The target was Stage 0 sporulation protein A homolog, from Eubacteriales.

Target sequence: MVNGVLIVDDAAFMRLMLREVLQSADIPVAGEAATGDEGIFKYKSLNPDIVILDLTMPGTDGLNVLRILKSMNKDARVIICSSMGQKEIVKEAIKLGADAFIVKPFHANKVIETVQLVYSKSDV

Starting binder sequence: SPLEEKLRRALSDYREHKRYFVKIVGKIIKDIVENGELSPEDRRRKVELIFEATRQFLEMVELILQ

This is the structural model for those sequences.
Amino acid sequence: MVNGVLIVDDAAFMRLMLREVLQSADIPVAGEAATGDEGIFKYKSLNPDIVILDLTMPGTDGLNVLRILKSMNKDARVIICSSMGQKEIVKEAIKLGADAFIVKPFHANKVIETVQLVYSKSDV
Amino acid sequence: SPLEEKLRRALSDYREHKRYFVKIVGKIIKDIVENGELSPEDRRRKVELIFEATRQFLEMVELILQ
């Protein structure tokens, strides 16, 4: 039933940190990806419940990754991760159907609460 | 005051990320030390992961101070 969260972020520390945070709340991690292309591939192969997608990956158009995930599955649940200085990209991600956002630097409880909220929205 | 709250938040964020950094790097070190069957290539990759994690942690500290 619960397939878990796919983490898409080029920063190894961020992926490891997010994994530790999610596991501390008994939220399964379906997998990790360091690039947008790997993220798209693993979304299809792992069928995760939620994707945490970093919009700050250099060399990767995070908005395009979001658009592709939503075109593959319009009900794909995507949480975007961004820094404070990316308000315009976050607004565009929301228009593309992002389900929530997390702002860096983040606290563990904010990540957990956001993921739990997106899981709970599945009944709308 | 606004300055006191900004400092408290920055220190809390720093302590949070530092705690995870120490835990994550510690697990990698433990695996390197305890896993006698790591190939030289796998060992090298794990050491590189520690360096990469350190760089990323410092970038996060920089972000906290903005």

All structures and binding outcomes here were computed, not measured.

## Variant 1: E16N

Binder E16, on the first helix, lay against target H107 and hydrogen-bonded to the backbone of A108. With asparagine, predicted binding was reduced relative to the starting design, the first incumbent. No reliable complex emerged, perhaps because the shorter, neutral side chain could not keep that bond.

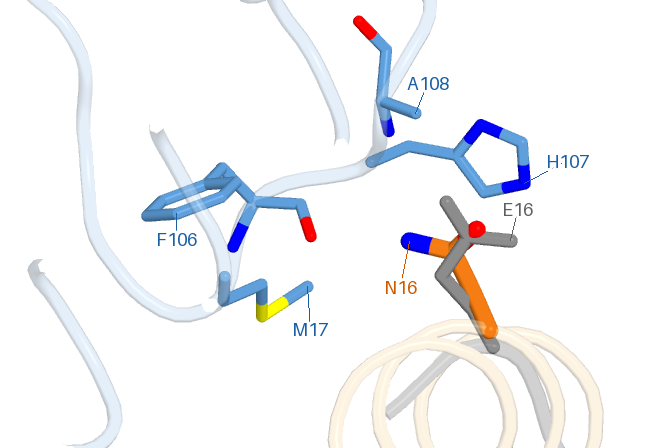
E16N near target F106, H107 and A108, with the old side chain in gray, the new one in orange and target residues in blue. Dashes in these pictures mark polar contacts in a single prediction; the text counts only contacts that most of the models share.

## Variant 2: E16Y

Tyrosine replaced the same glutamate beside target H107 and A108. This edit was predicted to be deleterious, and the binder's placement was uncertain. A rigid ring probably could not reproduce the carboxylate's hydrogen-bond geometry.

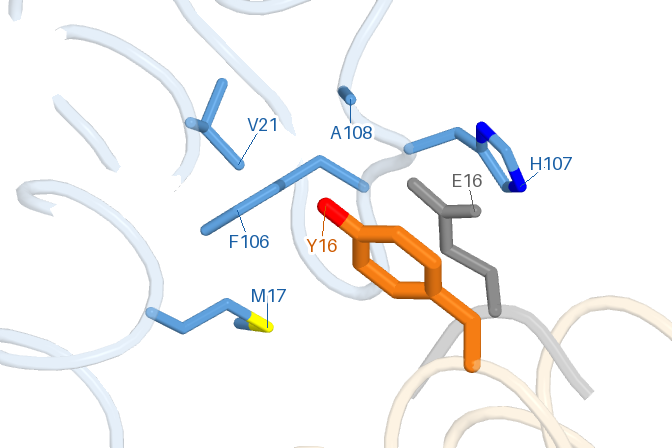
E16Y near target M17, H107 and A108.

## Variant 3: A53E

Binder A53, on the second helix, touched target F13. Glutamate greatly improved predicted binding, and this variant became the incumbent. E53 contacted target A12 and hydrogen-bonded to the backbones of A12 and F13. These residues begin a helix, where exposed amide groups likely welcomed a carboxylate.

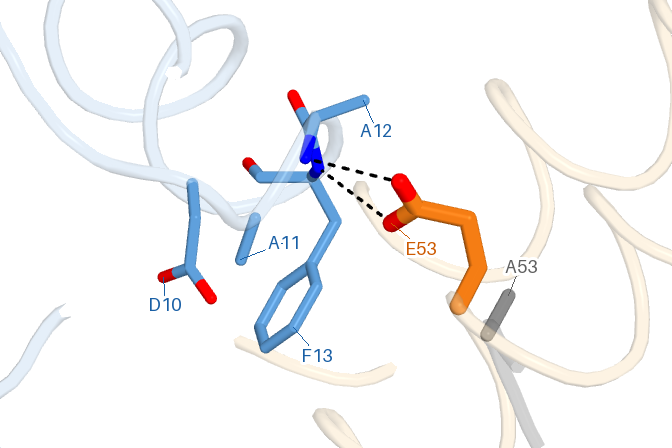
A53E near target A11, A12 and F13.

## Variant 4: Q66L

Q66, the binder's last residue, only grazed target M84. Leucine was inferior by the score. It made no lasting contact, and binder M60 lost touch with target F13, but why such a peripheral edit mattered was unclear.

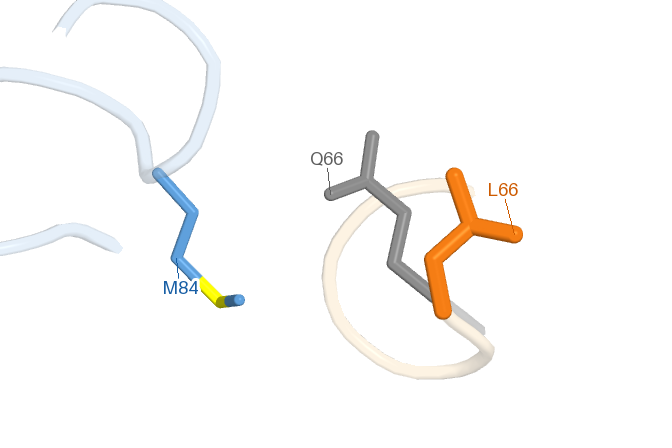
Q66L near target M84.

## Variant 5: E53D

Binder E53, bonded to the backbones of target A12 and F13, was shortened to aspartate. Predicted binding was sharply reduced, with no dependable pose. The charge was the same, so reach probably mattered.

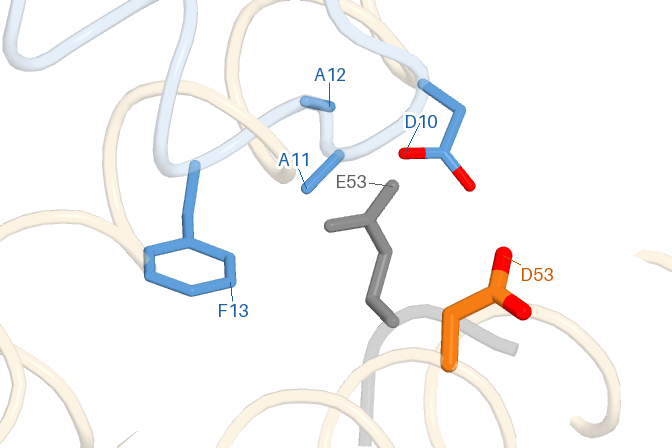
E53D near target A11, A12 and F13.

## Variant 6: K23L

On the binder's first helix, K23 touched target L16 and formed a salt bridge with E20. Leucine was predicted to be strongly deleterious, leaving the complex ill-defined. Removing a positive charge beside the target's glutamate was the likely cost.

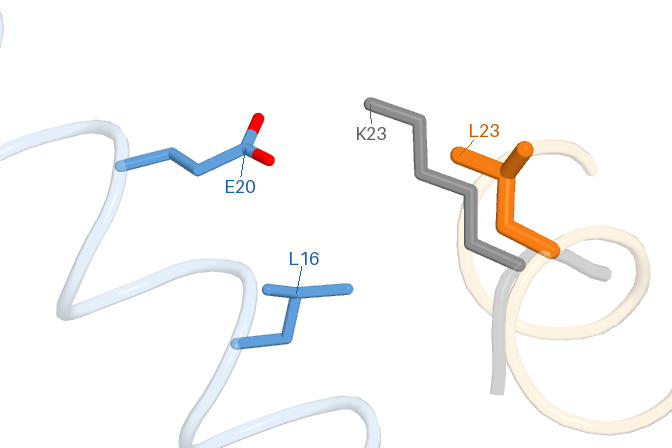
K23L near target L16 and E20.

## Variant 7: M60W

From the binder's second helix, M60 nestled among target F13, M14, K104 and P105. The tryptophan variant was far inferior by the score and could not be placed reliably. A site that suited flexible methionine may have lacked room for a double ring.

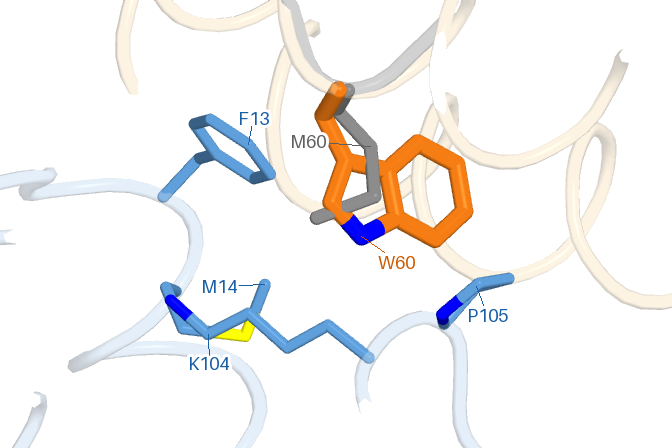
M60W near target F13, M14, K104 and P105.

## Variant 8: D13S/Y20M/Q56Y

Binder D13 touched target P105 and hydrogen-bonded to H107. Binder Y20 covered target F13, L16, M17 and E20, bonding to the last, while binder Q56 met target D10 and A11, bonding to the A11 backbone. Together the edits greatly reduced predicted binding, and no convincing pose remained. Several hydrogen bonds were at stake, and no single edit could be blamed.

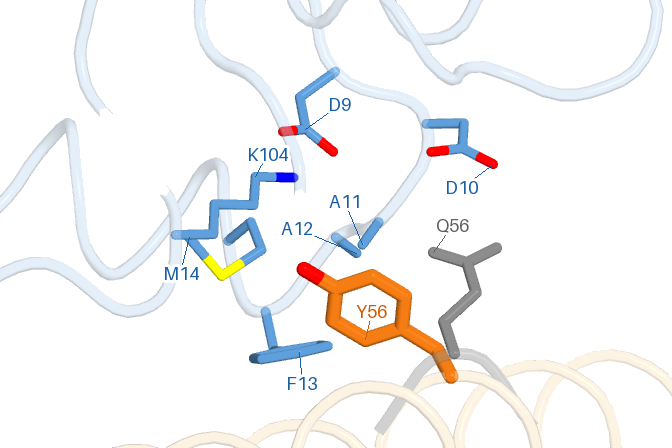
Q56Y near target D10, A11, A12 and F13.

## Variant 9: E53K

Lysine replaced binder E53 at the backbones of target A12 and F13. The charge reversal was predicted to be highly deleterious and gave no trustworthy complex. Lysine cannot accept hydrogen bonds through its side chain, and its charge probably suited the positive end of a helix poorly.

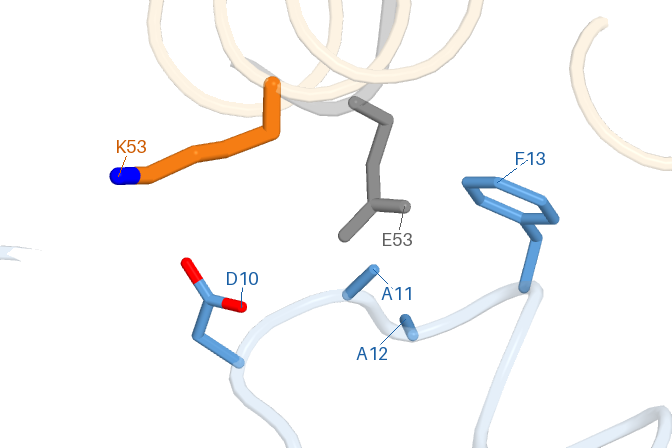
E53K near target A11, A12 and F13.

## Variant 10: E53L

Leucine was next to replace binder E53, the hydrogen-bond partner of target A12 and F13. It was far superior by the score and was carried into the new incumbent.

L53 rested against target A12, F13 and L16, while binder Q56 now bonded to the A12 and F13 backbones. Binder S12 and E16 also gained hydrogen bonds, to target H107 and A108 respectively. Position 53 apparently offered two options: a carboxylate long enough to reach the backbone or, better, a nonpolar group filling more space than alanine.

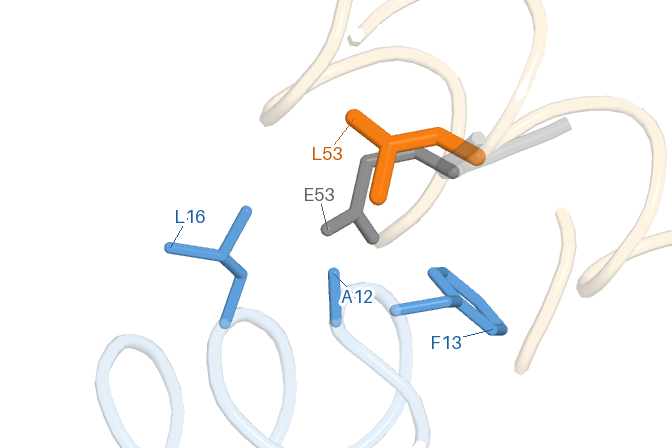
E53L near target A12, F13 and L16.

## Variant 11: Y20I/F21I/Q56W

Binder Y20 now spanned target M17, E20, V21 and A108, and binder F21 touched target F13. Binder Q56 met target A11 and bonded to the A12 and F13 backbones. The combination was predicted to be severely deleterious.

The binder shifted: I20 kept only target M17 and E20, I21 moved to M17, and W56 met F13, M17 and F106. Lost aromatic surface, lost backbone bonds or tryptophan's bulk could each have contributed.

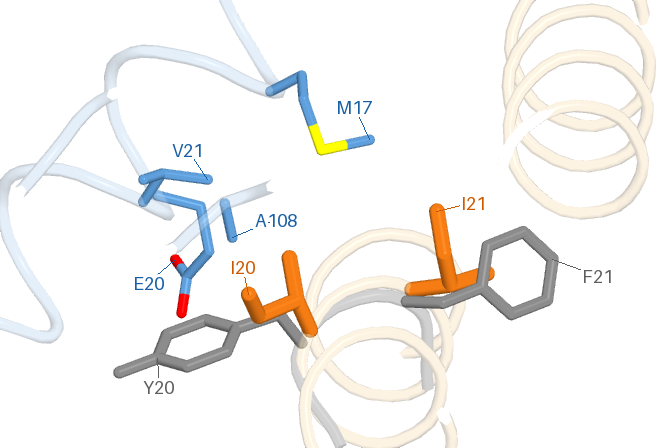
Y20I/F21I near target M17, E20, V21 and A108.

## Variant 12: S12T

Binder S12, on the first helix, hydrogen-bonded to target H107. Threonine reduced predicted binding. Although it retained a hydroxyl, it only brushed H107, suggesting that the added methyl disfavored the bonding orientation.

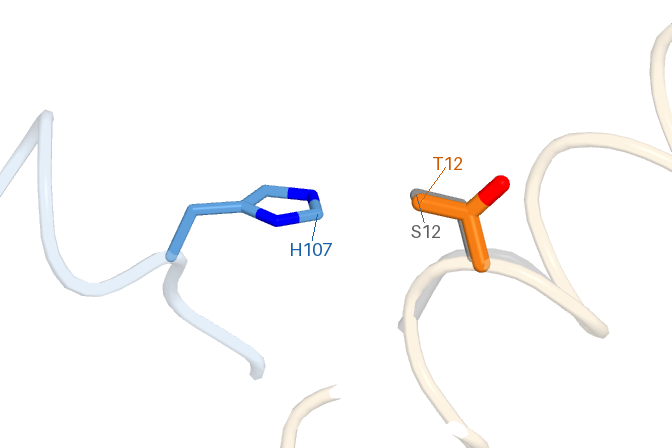
S12T near target H107.

## Variant 13: E16T

Binder E16 again lay on target H107 and bonded to the A108 backbone. Threonine proved much inferior by the score. It scarcely reached target M17 and A108, and the hydrogen bonds from binder S12 and H17 to target H107 and F106 disappeared. As with asparagine and tyrosine, the result suggested a need for glutamate's combination of length and charge.

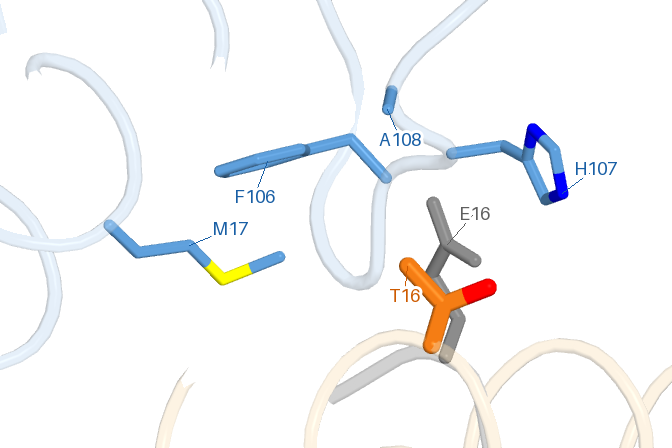
E16T near target F106, H107 and A108.

## Variant 14: L63N

Late in the binder's second helix, L63 leaned on target S83, K104 and P105. Predicted binding was reduced with asparagine. N63 held no stable contact, and binder M60 came away from target P105. The proline ring and the lysine's carbon chain probably favored a nonpolar neighbor.

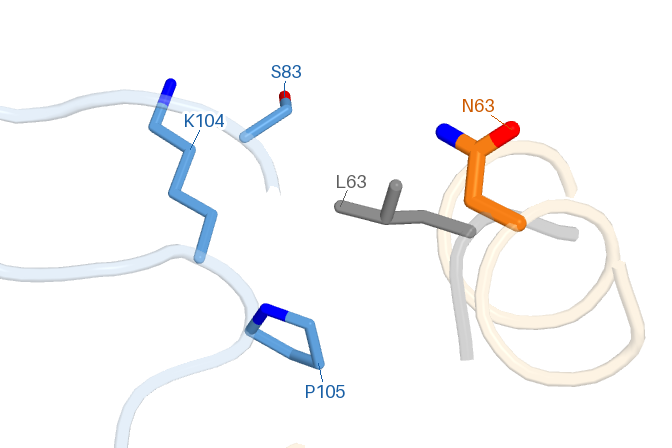
L63N near target S83, K104 and P105.

## Variant 15: H17D

Binder H17, on the first helix, contacted target M17, P105 and F106 and hydrogen-bonded to the F106 backbone. Aspartate was predicted to be very deleterious, and the binder found no well-defined position. A short, charged group likely made a poor substitute for a ring in these largely nonpolar surroundings.

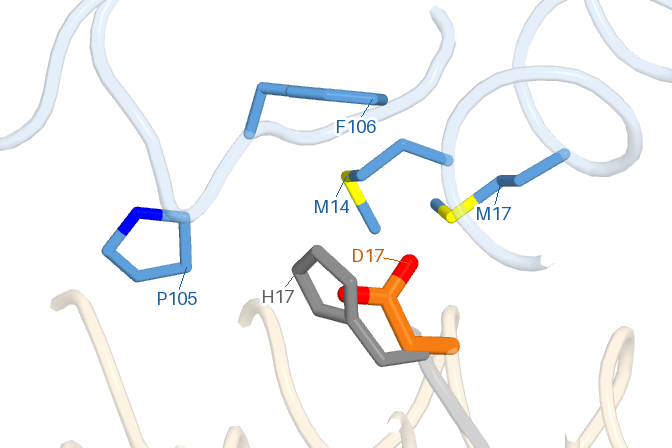
H17D near target M17, P105 and F106.

## Variant 16: Y20R

Arginine replaced binder Y20, which lay across target M17, E20, V21 and A108. Predicted binding was heavily reduced, without a credible pose. Despite the nearby negative charge, this site seemed to prefer a broad aromatic face, consistent with the earlier combinations that removed it.

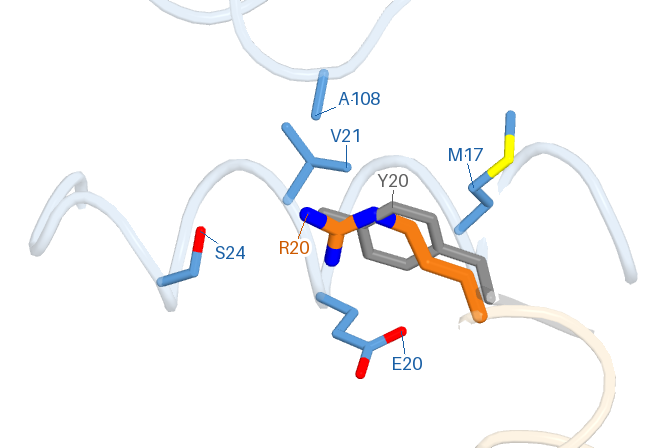
Y20R near target M17, E20, V21 and A108.

## Variant 17: K23R

Binder K23 formed a salt bridge with target E20. With arginine, predicted binding was essentially unchanged, and the incumbent stayed. R23 made only marginal contact with E20. Set beside the leucine result, this suggested that a nearby positive charge mattered more than a tight salt bridge.

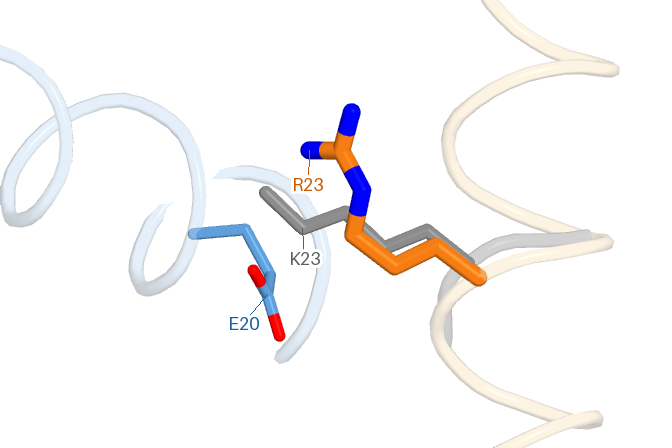
K23R near target E20.

## Variant 18: D13Y/H17Y/K18F

Binder D13 touched target P105 and bonded to H107. Binder H17 met target M17, P105 and F106, bonding to the F106 backbone, while binder K18 had no persistent target contact. The three edits together were predicted to be beneficial, giving a new incumbent.

Y13 lay along target P105, F106 and H107. Y17 contacted target F13, M17 and P105 and preserved the F106 backbone bond, and binder E16 gained a hydrogen bond to target H107. F18 stayed clear of the target. Broader aromatic packing was a plausible cause, though no edit was tested alone.

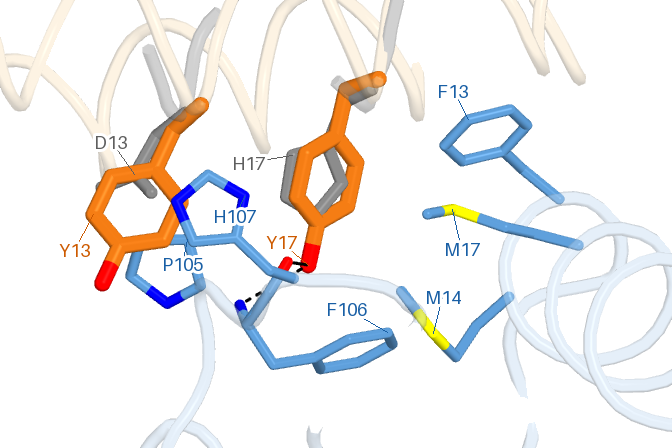
D13Y/H17Y near target F13, M17, P105, F106 and H107.

## What the target wants

Variant 18 was the best overall. It carried D13Y/H17Y/K18F/A53L, had a confidently modelled interface and was far superior to the start by the score.

Final sequence: SPLEEKLRRALSYYREYFRYFVKIVGKIIKDIVENGELSPEDRRRKVELIFELTRQFLEMVELILQ

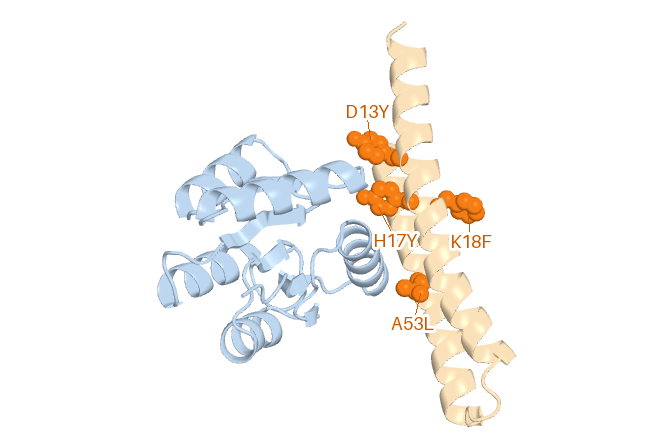
The final complex, with the target in pale blue, the binder in pale orange and side chains differing from the start as orange spheres.

The predictions favored nonpolar cover for the target helix bearing A12, F13, L16 and M17. On the binder, that meant leucine at 53 and tyrosine at 20, supported by F21, I24 and F57. Along the target's K104 to H107 loop, they favored methionine at binder position 60, leucine at 63 and, as part of a combined change, tyrosines at 13 and 17.

Polar contacts completed the modelled interface. Binder S12 and E16 engaged target H107, E16 also held the A108 backbone, and Q56 bonded to the backbones of target A12 and F13. Target E20 paired with binder K23 and K27, with arginine tolerated at 23.

The predictions argued against replacing binder E16, branching at 12, aspartate at 17, arginine at 20, losing the charge at 23, aspartate or lysine at 53, tryptophan at 60, asparagine at 63 and leucine at 66.